Designing a minibinder against a methyltransferase DNA-binding domain

The surface covered by the binder combined short stretches of helix with neighboring loops, and it presented several lysine and arginine side chains along with exposed backbone. It belonged to a methylated-DNA-[protein]-cysteine S-methyltransferase DNA binding domain-containing protein from Gammaproteobacteria. All structures and binding outcomes here were computed predictions, and none was measured experimentally.

Target sequence: MNNTFDRFCLVLSQLPKGYVCSYGHLAKLAGLGGPRQSSQLLKHLPSDSTLPWYRVVNAQGKLADFVGADKQRLLLEAEGITFTSAGYIPRHYFL

Starting binder sequence: MTKKEIIEAIKEAFEKRGFGQFGDAEDVLDELYDALVENGVFDGLSEEKLDEIREEIDELIEEFEKEEKKAPPTTAQLKELAERILKIVAEN

Here is the predicted structure of the unmutated complex.
Amino acid sequence: MNNTFDRFCLVLSQLPKGYVCSYGHLAKLAGLGGPRQSSQLLKHLPSDSTLPWYRVVNAQGKLADFVGADKQRLLLEAEGITFTSAGYIPRHYFL
Amino acid sequence: MTKKEIIEAIKEAFEKRGFGQFGDAEDVLDELYDALVENGVFDGLSEEKLDEIREEIDELIEEFEKEEKKAPPTTAQLKELAERILKIVAEN
């Protein structure tokens, strides 16, 4: 049993619908060293994972410019998140 | 405390910690931006004003990331990046 990864997945599973969490804040919640470790553990999720990886964004609320970001944006919009005209997630959606 | 005093305190805290634990521009941005949020630096700003600040920071990050493709950043370069981000925030 990987205690760090299992704890990360538990914390990730608890992120509420309609909100987002920064990589840094997720690291604090999961007892990690920083946002890089959050990003690395997200990459270790199985490709068919049902965990809400898409609710994790950078601290500014910006998604990547394309491909994976298009899917992430659609998932967040389906949960009721409205992006600013410049493409950022407003602060009131952050945990 | 004033916004400028808060920003200076954040700058001093990061300088005391050092920049050796950051691997790239995104690491610096995420930790610095979260610190600014936590300390209320953006409180009272409209989302439109925040977007202006975010866009200016993103332009700086993109510029820095072009150099990262050539070589890993040094701690001095990451410190300079942090100072430029804080200057953008202080001036807006």

The 92-residue binder faced the target mainly with two helices. Helix 2 lay across target Ser22, Lys28, Pro35, Arg36 and the Asn58 to Gln60 loop, while helix 3 met target Gln60, Lys62 and the stretch from Thr84 to Arg91. Each step made substitutions in the baseline, meaning the best binder so far, and was judged against it.

1. Consider aspartate 30 to arginine, in binder helix 2, where the aspartate touched target Pro35 and Asn58 and hydrogen-bonded to the Ala59 backbone. Predicted binding worsened greatly, and no reliable bound arrangement emerged. A long cation probably could not replace a hydrogen-bond acceptor on this already basic surface.

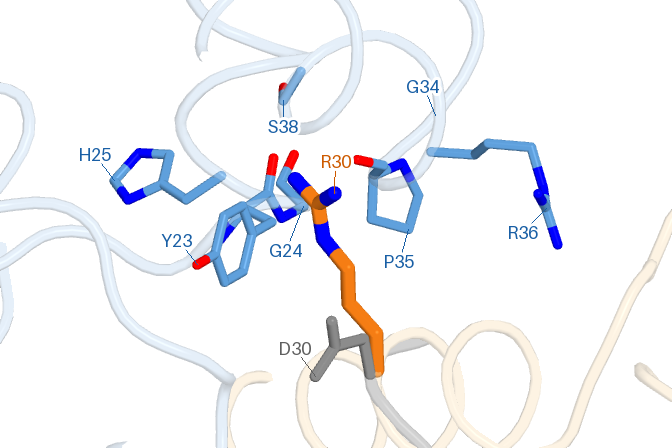
Aspartate 30 to arginine, overlaid on the baseline pose near target Gly24, Pro35 and Arg36, with the old side chain gray, the new one orange and target residues blue. In every panel, a dashed line is a polar contact in that particular model; some don't hold up in repeat predictions, and the text doesn't count them.

2. Aspartate 30 to glutamate lengthened the same side chain beside target Pro35, Asn58 and Ala59. In this variant, predicted recognition of the target improved, and it became the baseline. Glu30 kept the earlier contacts, added packing against target Tyr23 and Ala59, and hydrogen-bonded to the Gly24 backbone. The extra methylene probably let the carboxylate reach further into the site.

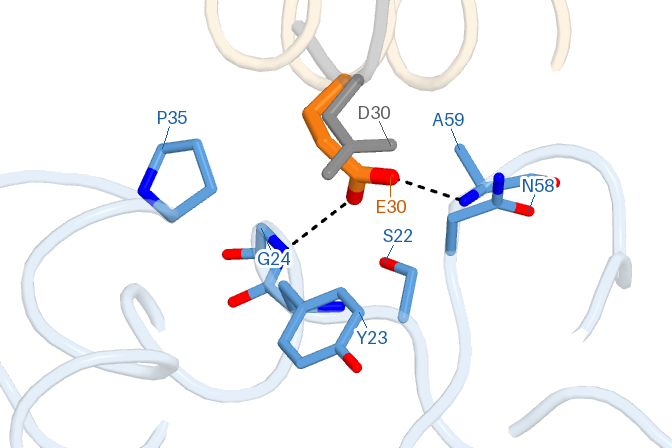
Aspartate 30 to glutamate, with target Tyr23, Gly24, Pro35, Asn58 and Ala59.

3. This step combined glutamate 38 to lysine, glutamate 47 to aspartate and arginine 54 to isoleucine. Glu38, in helix 2, formed a salt bridge with target Lys28. In helix 3, Glu47 touched target Pro90 and bonded to the Arg91 backbone, while Arg54 engaged target Gln60 and Tyr88. When the three were modeled, the complex was severely destabilized and had no dependable pose. Repulsion from target Lys28 and lost hydrogen bonds were both plausible causes.

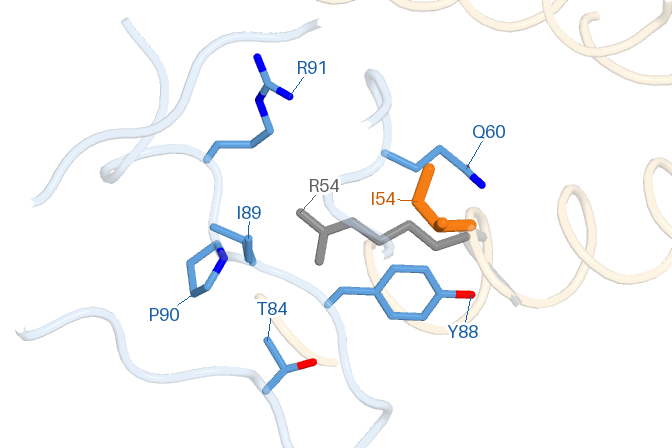
Arginine 54 to isoleucine, overlaid on the baseline pose near target Gln60 and Tyr88.

4. Binding was evaluated for isoleucine 6 to lysine, glycine 23 to alanine and lysine 66 to glutamate. Loop residue Gly23 grazed target Arg36, and the others, in helices 1 and 3, made no lasting contact. The set helped predicted binding and was carried forward. No contacts were gained, and binder Glu30 lost its bond to target Gly24, so the contacts did not explain the improvement.

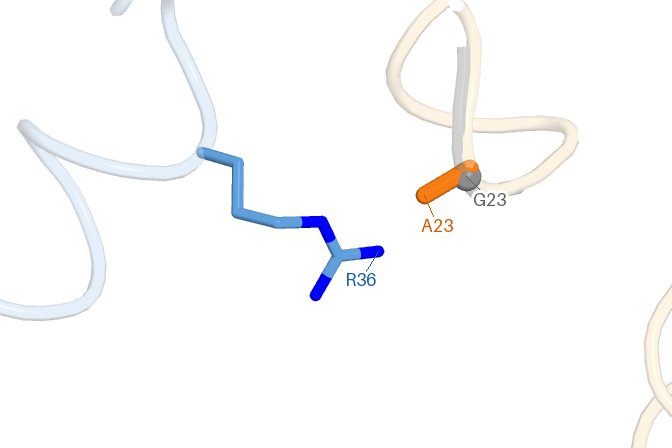
Glycine 23 to alanine, with target Arg36.

5. Next came alanine 23 to glutamine, leucine 29 to arginine and glutamate 47 to tyrosine. Ala23 brushed target Arg36, Leu29 in helix 2 rested against target Gln60, and Glu47 held target Pro90 and Arg91. Once these were introduced, the predicted interaction weakened sharply, and the binder could not be placed with confidence. Removing an acid while adding a cation may have suited the basic surface poorly.

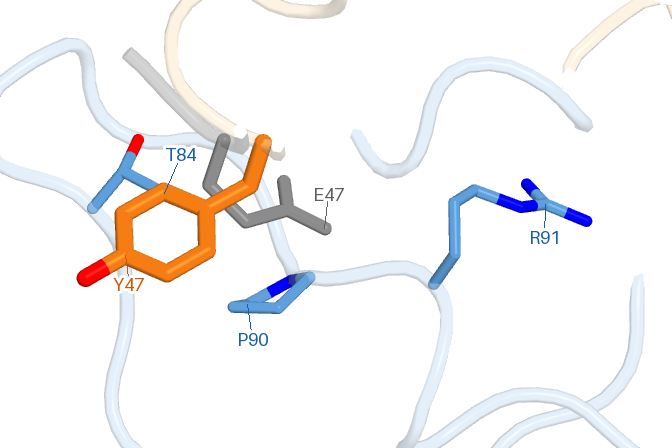
Glutamate 47 to tyrosine, with target Thr84, Pro90 and Arg91.

6. Consider glutamate 30 to aspartate, glutamate 38 to arginine and arginine 54 to glutamate. The old residues bonded to the target's Ala59 backbone, Lys28 side chain and Gln60 backbone, respectively. Predicted binding became far worse, with no trustworthy pose. Besides undoing the gain at position 30, the set reversed two charges, either of which could have contributed.

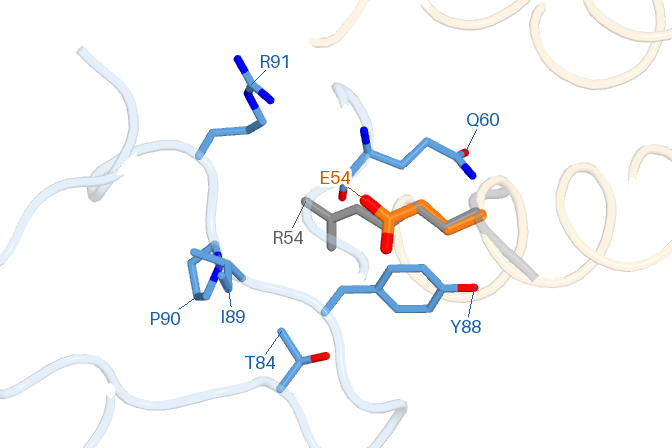
Arginine 54 to glutamate, overlaid on the baseline pose near target Gln60, Tyr88 and Arg91.

7. Glutamate 30 to aspartate was now joined by arginine 54 to serine and glutamate 55 to valine. Glu30 and Arg54 held the backbone of target Ala59 and Gln60, and Glu55 in helix 3 lay against target Ala86 and Tyr88. In this variant, predicted recognition was far poorer than in the baseline, and the binding geometry was uncertain. Shorter side chains may have loosened the hold on the target's loops.

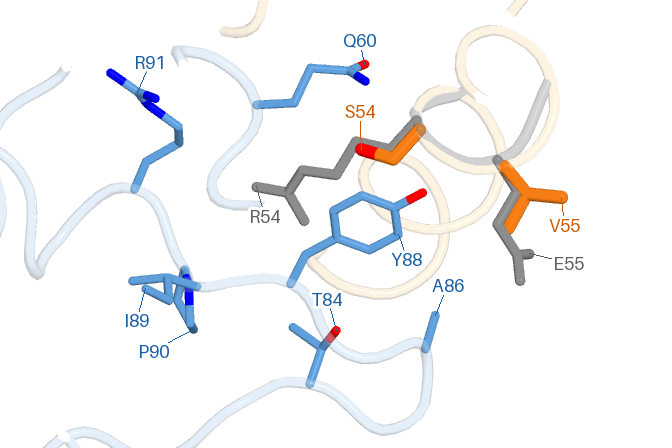
Arginine 54 to serine and glutamate 55 to valine, overlaid on the baseline pose near target Gln60, Ala86 and Tyr88.

8. Glutamate 30 to phenylalanine replaced the acid nestled among target Tyr23, Pro35, Asn58 and Ala59. When it was modeled, the complex was strongly destabilized. The ring lay instead against target Gly24, His25, Lys28 and Pro35, with no bond to Ala59. Binder Arg54 gained a backbone hydrogen bond, but the salt bridges to target Arg36 and Lys28 and the bond to Ser22 disappeared. The bulky ring apparently disturbed polar contacts all along helix 2.

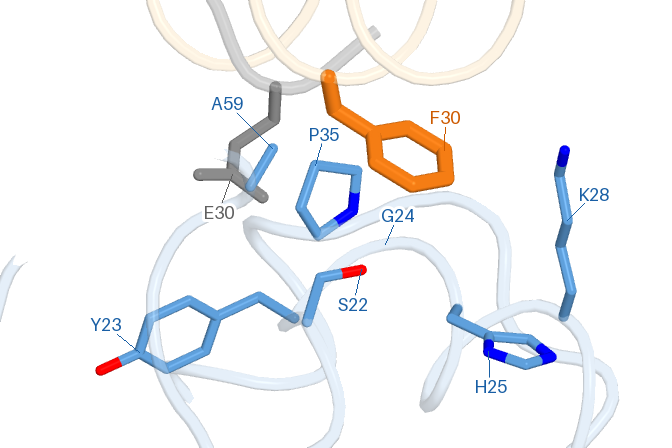
Glutamate 30 to phenylalanine, with target Gly24, His25, Lys28 and Pro35.

9. Binding was evaluated for glutamate 30 to lysine, glutamate 38 to glutamine and aspartate 51 to glutamate. Glu30 bonded to target Ala59, Glu38 paired with target Lys28, and Asp51 in helix 3 bonded to target Thr84 and touched Ala86. The combination hurt predicted binding badly and left no credible pose. A cation at position 30 recalled step 1, although its share of the loss could not be separated.

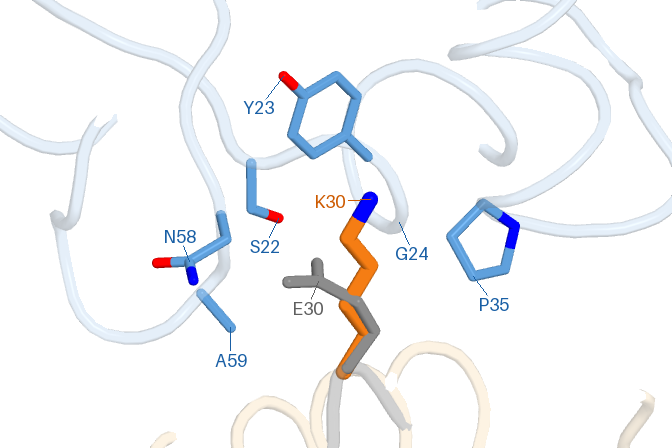
Glutamate 30 to lysine, overlaid on the baseline pose near target Tyr23, Asn58 and Ala59.

10. The next substitutions were aspartate 27 to glutamate, glutamate 55 to isoleucine and isoleucine 61 to glutamine. Asp27 in helix 2 formed a salt bridge with target Arg36, Glu55 touched target Ala86 and Tyr88, and Ile61 in helix 3 had no steady partner. Once they were introduced, the predicted interaction strengthened, giving a new baseline. Glu27 kept the bridge, Ile55 touched only target Ala86, Gln61 stayed clear, and Leu29 eased away from target Gln60. These contacts offered no clear reason for the gain.

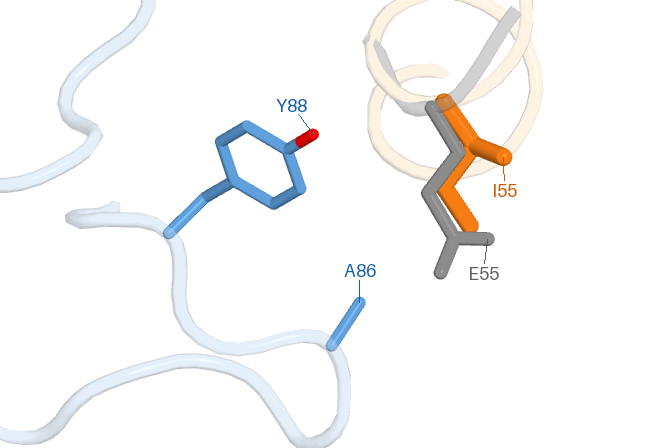
Glutamate 55 to isoleucine, with target Ala86 and Tyr88.

11. Consider aspartate 34 to tryptophan, at a helix 2 position hydrogen-bonded to target Ser22. Predicted binding worsened greatly. Trp34 still bonded to that serine, but binder Glu30 traded target Asn58 and its Ala59 backbone bond for Ser22 and Gly24. Binder Glu26 gained contact with target Pro35, while Glu27 lost its salt bridge. The large indole probably pushed its neighbors away from better partners.

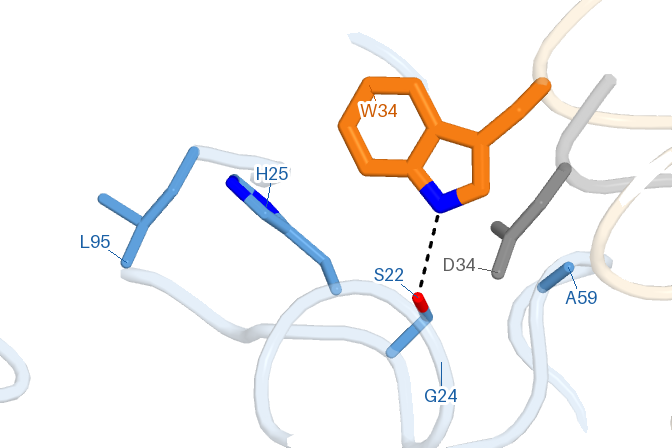
Aspartate 34 to tryptophan, with target Ser22, His25 and Ala59.

12. Tyrosine 33 to leucine removed a helix 2 ring that rested against target Ala59 and Gln60. In this variant, predicted recognition was far poorer. Leu33 touched the same two residues, so the contacts alone did not account for the loss. A broad aromatic face may have covered this loop better than a branched chain.

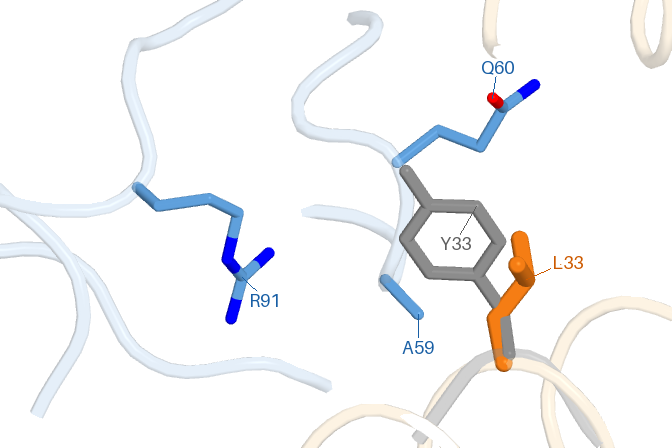
Tyrosine 33 to leucine, with target Ala59, Gln60 and Arg91.

13. This step combined aspartate 24 to leucine, leucine 29 to alanine and arginine 54 to asparagine. Loop residue Asp24 by now had no lasting target contact, Leu29 only skimmed target Gln60, and Arg54 bonded to the target's Gln60 backbone and touched Tyr88. When these were modeled, the complex was severely destabilized and its arrangement became unreliable. Losing Arg54, the most engaged of the three, was a likely but unisolated cause.

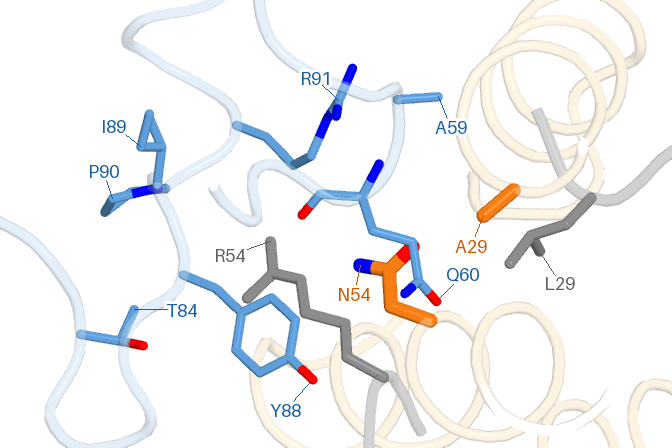
Arginine 54 to asparagine and leucine 29 to alanine, overlaid on the baseline pose near target Ala59, Gln60 and Tyr88.

14. Binding was evaluated for alanine 23 to glutamine, aspartate 24 to glutamine and glutamate 47 to phenylalanine. The two loop residues had little contact with the target, whereas Glu47 engaged target Pro90 and the Arg91 backbone. The set hurt predicted binding greatly, and no convincing pose was found. Phenylalanine's side chain could not accept the backbone hydrogen bond, which may have mattered, as may the loss of two negative charges.

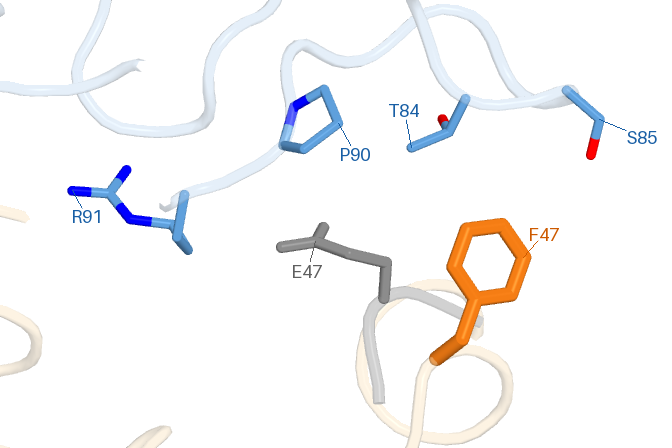
Glutamate 47 to phenylalanine, overlaid on the baseline pose near target Thr84, Pro90 and Arg91.

15. Glutamate 27 to methionine removed the charge paired with target Arg36. Once it was introduced, the predicted interaction persisted about unaltered, and the baseline kept Glu27. Met27 lay against the same arginine. Either that packing compensated, or the salt bridge had contributed little, as is common for ion pairs exposed to water.

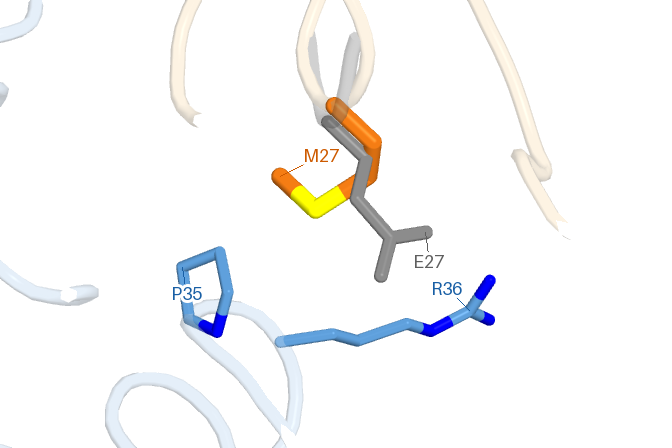
Glutamate 27 to methionine, with target Pro35 and Arg36.

16. Consider glutamate 47 to methionine, the same exchange at the residue that touched target Pro90 and bonded to the Arg91 backbone. Predicted binding became far worse. Met47 packed against target Thr84 and Pro90 without the hydrogen bond. New contacts from binder Leu29, Leu50 and Arg54 to target Gln60, Arg91 and Ile89, respectively, did not compensate. The carboxylate seemed to matter much more here than at position 27.

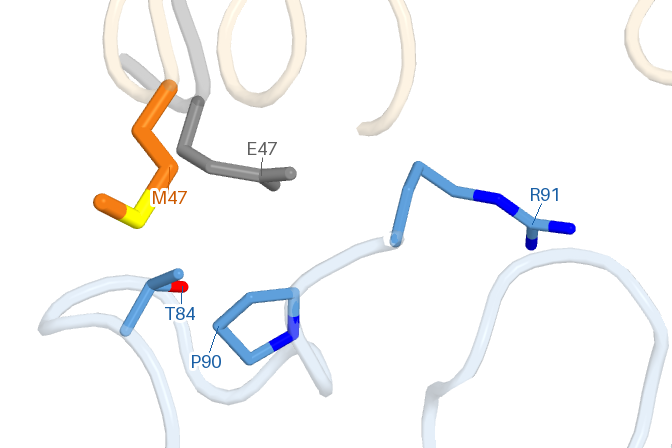
Glutamate 47 to methionine, with target Thr84, Pro90 and Arg91.

17. Aspartate 51 to glutamate lengthened the acid that bonded to target Thr84 and touched Ala86. In this variant, predicted recognition was far poorer. Glu51 kept those contacts, reached target Tyr88 and bonded to the Ala86 backbone, and binder Leu29 and Arg54 also gained contacts. However, binder Glu47 lost its bond to target Arg91, and binder Arg54 came close to that like-charged residue. The extra length probably shifted helix 3 at a cost exceeding the gains.

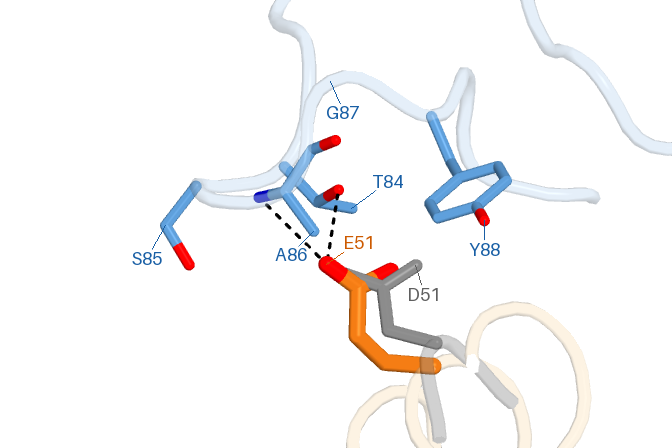
Aspartate 51 to glutamate, with target Thr84, Ala86 and Tyr88.

18. Alanine 23 to threonine came with glutamate 38 to tryptophan and aspartate 51 to valine. Ala23 grazed target Arg36, Glu38 paired with target Lys28, and Asp51 bonded to target Thr84. When the set was modeled, the complex was strongly destabilized, with no dependable placement of the binder. Exchanging two interface acids for hydrophobic residues was the likely cause.

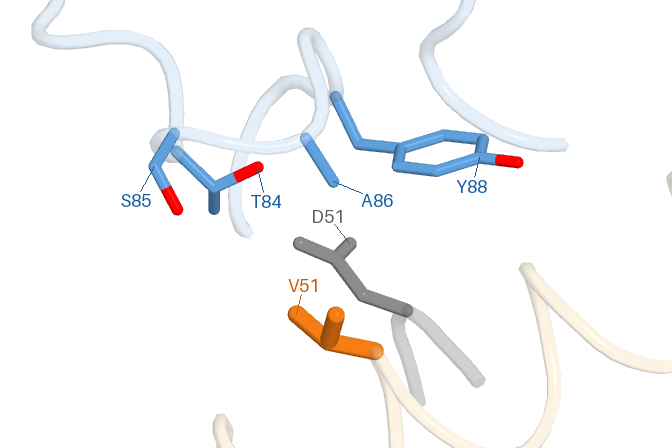
Aspartate 51 to valine, with target Thr84, Ala86 and Tyr88.

The best design overall was the baseline from step 10, which had a confidently modeled interface and was predicted to bind far better than the start. It carried Glu30 from step 2, Lys6, Ala23 and Glu66 from step 4, and Glu27, Ile55 and Gln61 from step 10.

Final binder sequence: MTKKEKIEAIKEAFEKRGFGQFADAEEVLEELYDALVENGVFDGLSEEKLDEIRIEIDELQEEFEEEEKKAPPTTAQLKELAERILKIVAEN

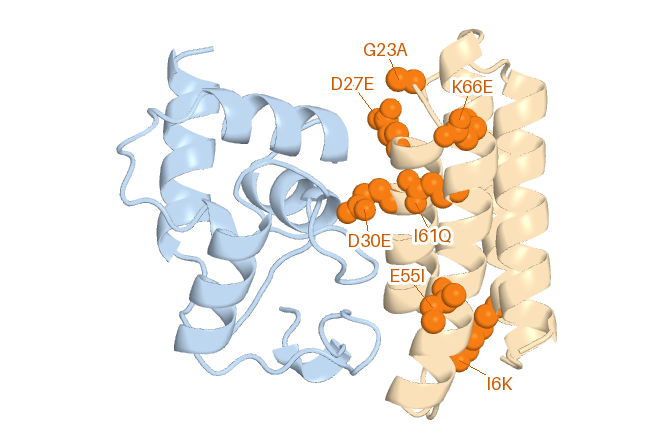
The whole final complex, with the target pale blue, the binder pale orange and side chains that differ from the start as orange spheres.

Against this target, the predictions favored an acidic binder face with side chains of well-matched length. On helix 2, they favored glutamate at position 30 to reach the target's Ala59 backbone, tyrosine over leucine at 33, and a compact aspartate over tryptophan at 34. On helix 3, they favored glutamate at 47 for the target's Arg91 backbone and the shorter aspartate at 51 for target Thr84. Position 27 was more permissive, accepting methionine in place of an acid.

Binder Glu38 and Arg54 also looked worth keeping, although they were only changed alongside other residues. Binder Asp58, which linked target Gln60, Lys62 and Tyr88, was never tested. The predictions disfavored positive charge at position 30, bulky rings at 30 or 34, and hydrophobic replacements at 47, and they did not reward extra contacts that came at the expense of the bonds from binder Glu30 to target Ala59 and from binder Glu47 to target Arg91.